# Editing an antibody Fv against the TRAM domain of RimO

The surface covered by this antibody was a stretch of β-strands and adjoining loops, where exposed aromatic and aliphatic side chains lay among acidic residues. It belonged to the TRAM domain of the ribosomal protein uS12 methylthiotransferase RimO from Chloroflexus aurantiacus. All structures and binding effects described here were inferred by computation, not observed in experiments.

Target sequence: QRWVGRTIKVLIEGNGTADDGSALSIGRSFRDAPEIDGQVFVWGNYPAGTMIPVQVTQATAYDLWGEALS

Starting Fv: VH: QVQLVQSGAEVKKPGASVKVSCKGSGYTSTFQIIHWVRQAPGQRLEWIGEIFPIFGTTKYNQKFKGRVTLTVDISASTAYMELSSLRSEDTAVYYCARLIIRRSGLRFFIWGQGTLVTVSS VL: DVVMTQSPLSLPVTPGEPASISCRSSQSLLDGNGISNLNWYLQKPGQSPQLLIYGVSNRASGVPDRFSGSGSGTDFTLKISRVEAEDVGVYYCMQLLIGPPTFGQGTKVEIK

Binder residues are labelled HC (heavy chain) or LC (light chain), and residues with neither label belong to the target. Numbering is sequential along each chain. Each candidate was made from, and compared with, the best design so far, called the template.

## Candidate 1: LC G32Q

Glutamine replaced LC G32, a CDR-L1 residue whose backbone formed a hydrogen bond with that of target T57. Predicted affinity was about the same, and the template was kept. The glutamine rested against V4, but the T57 bond was gone, so the gain may simply have offset the loss.

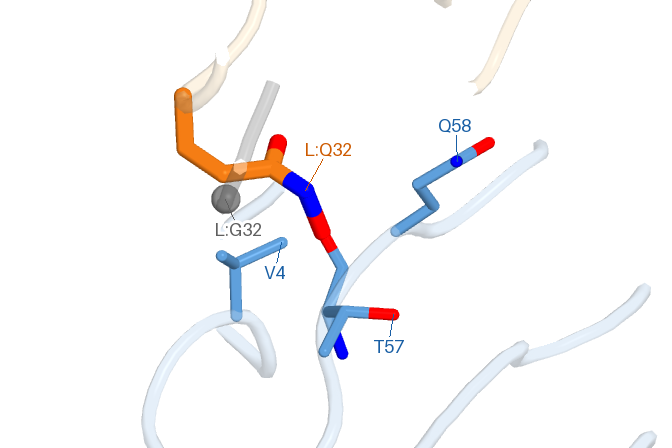
LC G32Q is shown with the old side chain in gray, the new one in orange, and target V4, T57 and Q58 in blue. Here and below, any dashes link polar atoms that lie close in one sampled model; the discussion ignores those that don't recur across predictions.

## Candidate 2: HC R103Y

In CDR-H3, HC R103 formed a salt bridge with target E67, lay against W43 and bonded to D20 through its backbone. When it became tyrosine, computed binding went down, and the edit was dropped. The candidate could not be placed reliably on the target, so no modelled contacts explained the decline.

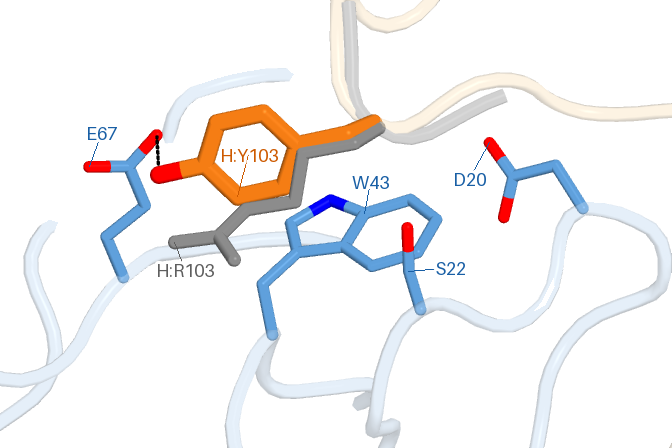
HC R103Y is shown with target D20, S22, W43 and E67.

## Candidate 3: LC G99A

This edit added a methyl group to LC G99 in CDR-L3, which shared a backbone hydrogen bond with target A61. Predicted affinity was higher, and the candidate became the template.

In place of that bond, the alanine fitted against A61 and Y62. Farther away, HC I101 gained backbone hydrogen bonds to D19 and HC R102 reached D20, while LC D31 lost its bond to Q58. The methyl group probably filled a small space and shifted how the whole Fv sat.

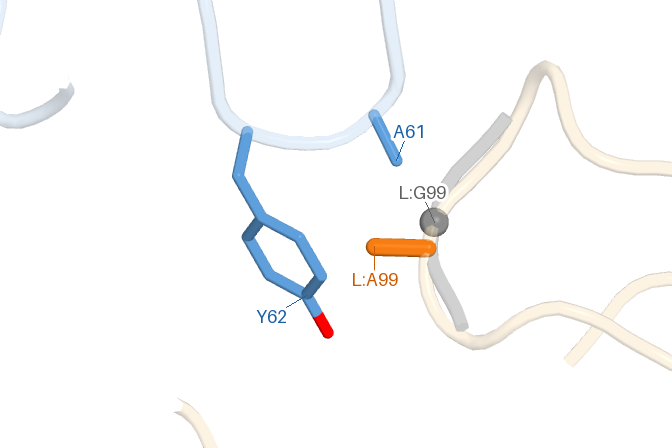
LC G99A is shown beside target A61 and Y62, with the old binder laid onto the new pose.

## Candidate 4: HC R107K and LC L30Y

Lysine replaced HC R107 in CDR-H3, which hydrogen-bonded to target Q58 and leaned on W65. Tyrosine replaced LC L30 in CDR-L1, which only grazed Q1. Together they lowered computed binding, and neither was kept.

The lysine touched T60 instead of Q58 and W65, the tyrosine found no lasting partner, and HC I101 lost its bonds to D19. Leaving W65 may have been costly, but the effects of the two edits could not be separated.

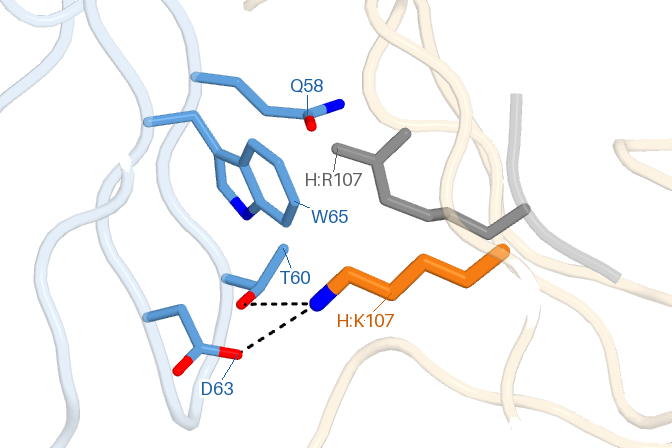
HC R107K is shown with target Q58, T60, D63 and W65.

## Candidate 5: HC R107F

HC R107, still in contact with target Q58 and W65, was changed to phenylalanine. Computed binding went up, and the edit was carried forward. The ring lay against Q58, T60 and W65, and HC I101 picked up contact with W43. A flat, nonpolar side chain apparently covered this strand surface well enough to outweigh the lost hydrogen bond.

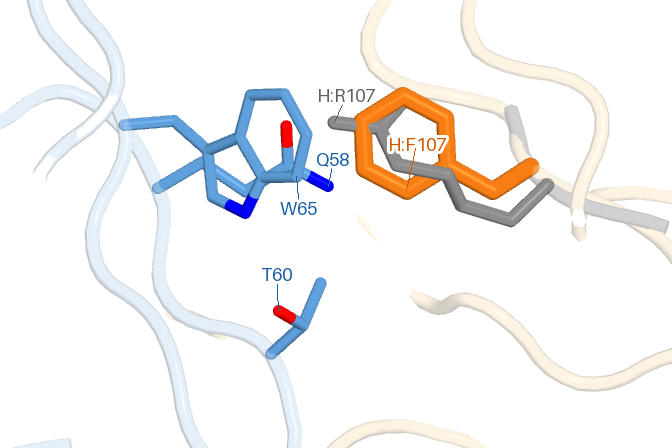
HC R107F is shown with target Q58, T60 and W65.

## Candidate 6: HC F52L

Leucine took the place of HC F52, a CDR-H2 residue resting on target I26 and F41. Predicted affinity hardly moved, so the template stood. The leucine kept I26 and touched Q39 instead of F41, suggesting that a smaller hydrophobic side chain could serve about as well as the ring.

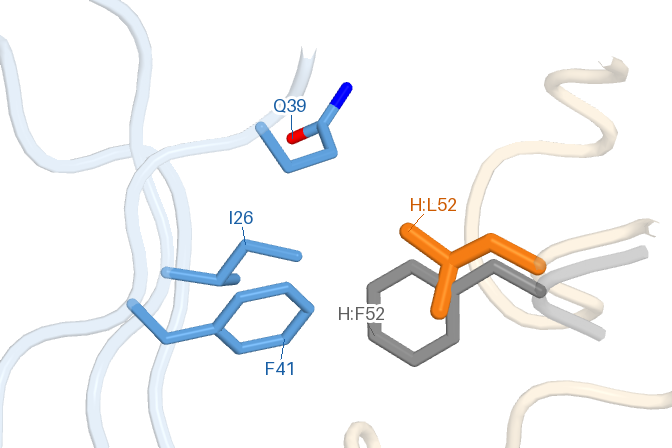
HC F52L is shown with target I26, Q39 and F41.

## Candidate 7: HC T30D

HC T30 in CDR-H1, which touched target T17, was changed to aspartate. Computed binding stayed level, and the edit was not adopted. The aspartate met G16 and hydrogen-bonded to the T17 backbone, and HC S29 also engaged the target. However, HC F31 lost its own bond to T17, so the loop seemed to have redistributed its contacts without net benefit.

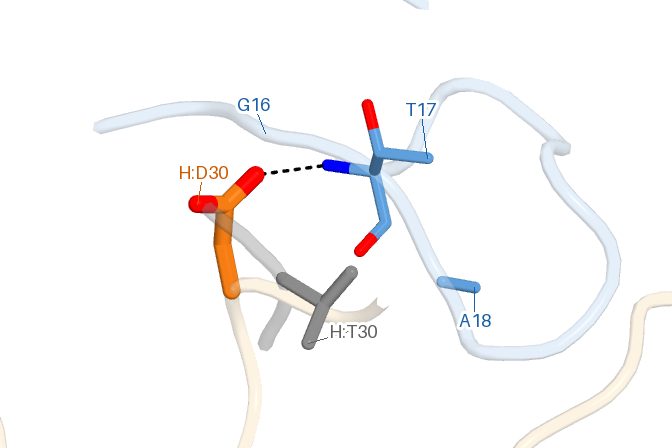
HC T30D is shown with target G16, T17 and A18.

## Candidate 8: HC F31V and LC I98H

Valine replaced HC F31 in CDR-H1, which spread over target N15, G16, L24, S25 and I26 and shared a backbone bond with T17. Histidine replaced LC I98 in CDR-L3, which brushed A61. The pair gave higher predicted affinity and entered the template.

The valine kept the backbone bond and nestled among G16, T17, L24 and F41. Nearby, HC S29 gained contact with A18 and a hydrogen bond to D19. The histidine remained at the fringe of A61. A smaller side chain may have let CDR-H1 settle more closely, although neither edit was tested alone.

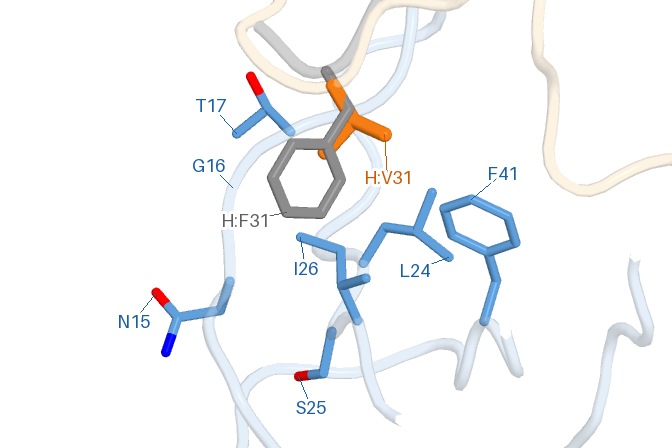
HC F31V is shown with target N15, G16, T17, L24, S25, I26 and F41.

## Candidate 9: HC E50M

HC E50 in CDR-H2 held a negative charge close to that of target D63. Exchanging it for methionine left computed binding much as it was, and the glutamate stayed. The methionine touched Y62 and removed the pairing of like charges. That repulsion may have been mild, or its relief balanced by a cost not evident in the contacts.

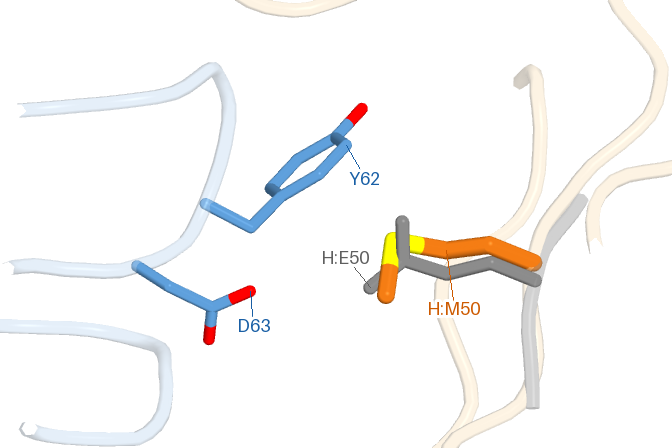
HC E50M is shown with target Y62 and D63.

## Candidate 10: HC L99Q

Glutamine was substituted for HC L99, a CDR-H3 residue that scarcely reached target D19. Predicted affinity was similar, and the template was unchanged. The glutamine made only glancing contact with D19 and W65, so the position probably lay too far from the target for this change in polarity to matter.

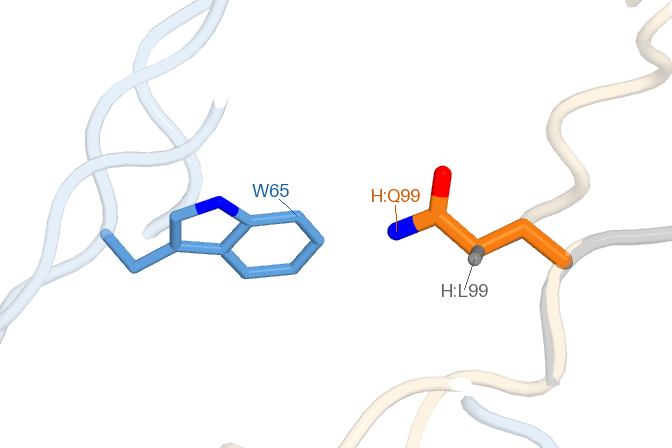
HC L99Q is shown with target W65.

## Candidate 11: HC V31K

HC V31, seated among target G16, T17, L24 and F41, became lysine. Computed binding went down, and valine was retained. The lysine touched only G16, the backbone bond to T17 disappeared, and HC S29 let go of A18 and D19. A long, charged side chain was probably a poor match for this largely nonpolar patch, despite the acidic residues nearby.

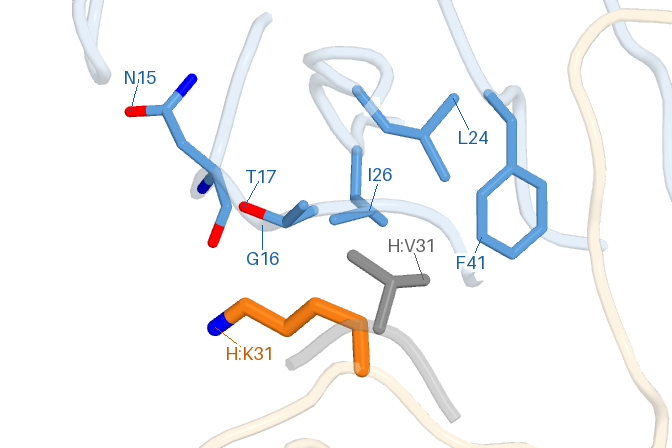
HC V31K is shown with target N15, G16, T17, L24, I26 and F41.

## Candidate 12: HC S29K

Lysine replaced HC S29 in CDR-H1, which touched target A18 and hydrogen-bonded to D19. There was little change in predicted affinity, and serine stayed. The lysine's backbone bonded to T17, while HC T30 lost the bonds it had been making there. The loop appeared to trade one attachment for a comparable one, with no salt bridge from the new charge.

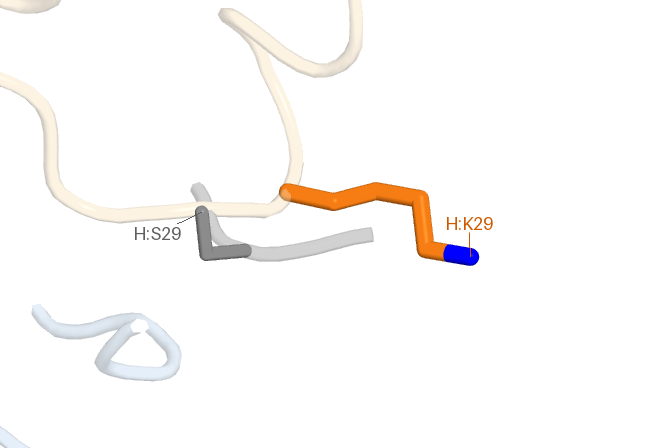
HC S29K is shown with the old binder laid onto the new pose and no target residue near enough to draw.

## Candidate 13: HC R103Y

Tyrosine was introduced at HC R103 in the current template, where the arginine paired with target E67, contacted S22 and W43, and bonded to D20 through its backbone. Computed binding held steady, and arginine was kept.

The tyrosine preserved the D20 and W43 contacts and replaced the salt bridge with a hydrogen bond to E67, which probably compensated in part. The same edit had lowered predicted affinity in candidate 2, so its effect appeared to depend on the rest of the binder.

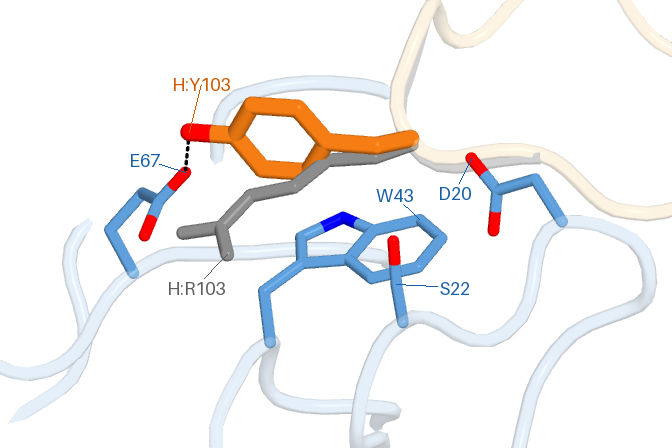
HC R103Y is shown with target D20, S22, W43 and E67.

## Candidate 14: HC F55N

HC F55 in CDR-H2, lying against target E13 and I26, was changed to asparagine. Predicted affinity was essentially unaltered, and the template remained. The asparagine only skimmed E13 and Q39, which suggested that the ring's contacts had contributed little overall.

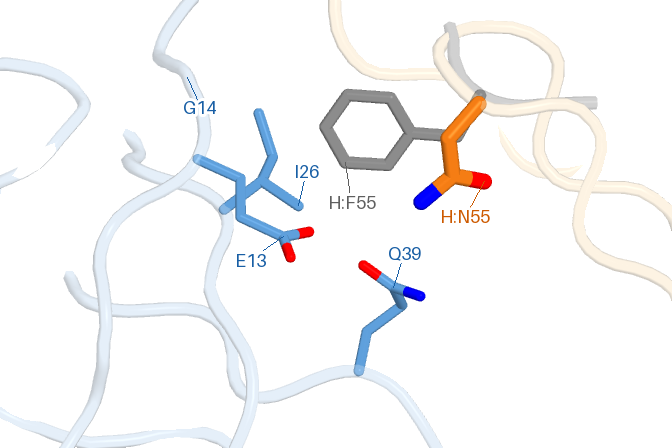
HC F55N is shown with target E13, G14, I26 and Q39.

## Candidate 15: HC F107E

Glutamate replaced HC F107, whose ring covered target Q58, T60 and W65. Predicted affinity was lower, and the edit was discarded. Of those partners, only W65 remained. The smaller nonpolar surface was a likely cause, perhaps compounded by bringing a negative charge to an already acidic target.

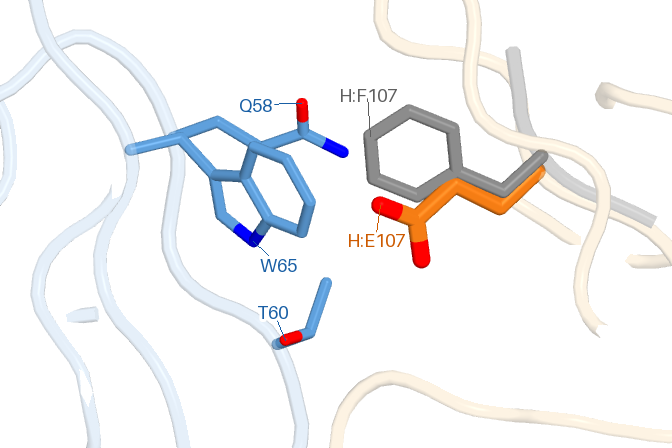
HC F107E is shown with target Q58, T60 and W65.

## Candidate 16: HC S29Y

HC S29, in contact with target A18 and D19, was changed to tyrosine. Computed binding was comparable to that of the template, which was kept. Like lysine before it, the tyrosine bonded to T17 through its backbone at the expense of HC T30. Such similar behavior from unlike residues suggested that the main chain mattered more than the side chain in this arrangement.

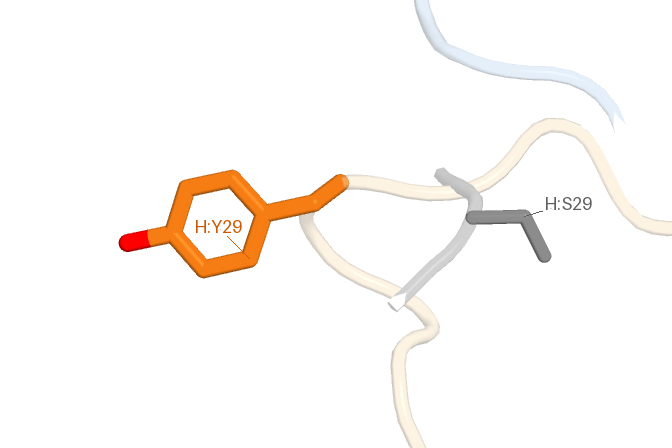
HC S29Y is shown with the old binder laid onto the new pose and no target residue near enough to draw.

## Candidate 17: HC F52S and LC P100W

Serine replaced HC F52, which by now contacted target I26, Q39 and F41. Tryptophan replaced LC P100 in CDR-L3, which lightly touched Y62. Computed binding went down, and both edits were set aside.

The serine hydrogen-bonded to Q39 but lost I26 and F41. The tryptophan lay against Y62, while LC L96 and LC L97 lost backbone bonds to A61 and LC A99 gained one. Lost hydrophobic contact, a reshaped CDR-L3 or both could have been responsible.

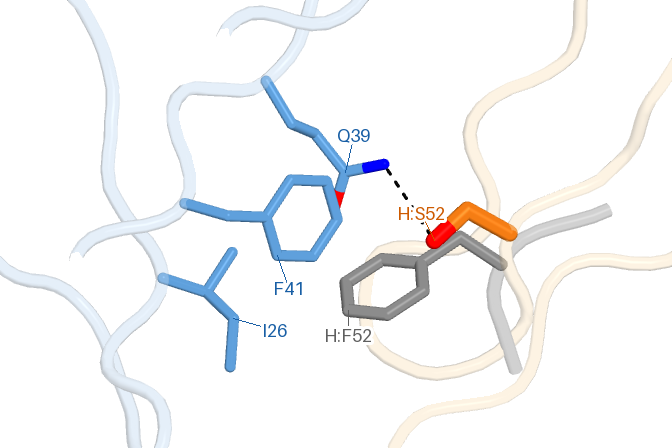
HC F52S is shown with target I26, Q39 and F41.

## The final design: HC F31V, HC R107F, LC I98H and LC G99A

Candidate 8 was the best design overall, with far higher predicted affinity than the starting Fv and a confidently modelled interface.

Final Fv: VH: QVQLVQSGAEVKKPGASVKVSCKGSGYTSTVQIIHWVRQAPGQRLEWIGEIFPIFGTTKYNQKFKGRVTLTVDISASTAYMELSSLRSEDTAVYYCARLIIRRSGLFFFIWGQGTLVTVSS VL: DVVMTQSPLSLPVTPGEPASISCRSSQSLLDGNGISNLNWYLQKPGQSPQLLIYGVSNRASGVPDRFSGSGSGTDFTLKISRVEAEDVGVYYCMQLLHAPPTFGQGTKVEIK

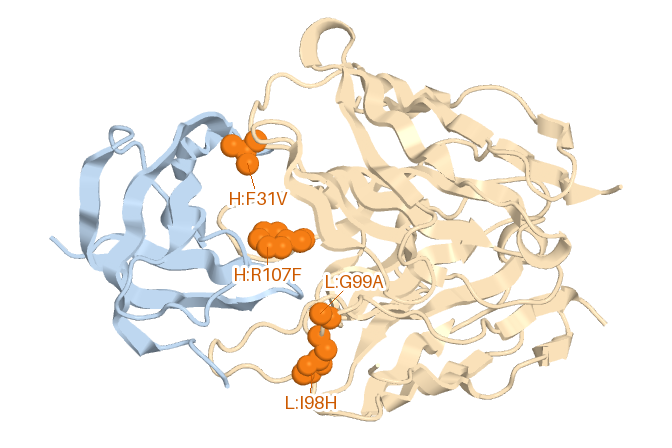
The final complex is shown with the target in pale blue, the binder in pale orange, and side chains that differ from the start as orange spheres.

## What the predictions favored

The predictions favored nonpolar side chains sized to their patches: phenylalanine at HC 107 over target Q58, T60 and W65, and alanine at LC 99 against A61 and Y62. A compact valine at HC 31 suited L24 and F41, although its gain was seen only alongside LC I98H. At HC 52, either phenylalanine or leucine served beside I26.

Polar contacts surrounded these patches. The backbones of CDR-H1, CDR-H3 and CDR-L3 bonded to T17, D19 and A61, respectively. Salt bridges joined HC R98 to D19, HC K59 to D37 and HC R103 to E67. Arginine was the safer choice at HC 103, since tyrosine matched it in only one template. The edits tried at HC 29, 30, 50, 55 and 99 and at LC 32 made little difference.

The predictions disfavored charge on the nonpolar patches, as with lysine at HC 31 or glutamate at HC 107. On the weaker evidence of paired edits, they also argued against lysine at HC 107, and against combining a small polar residue at HC 52 with a bulky replacement for LC P100.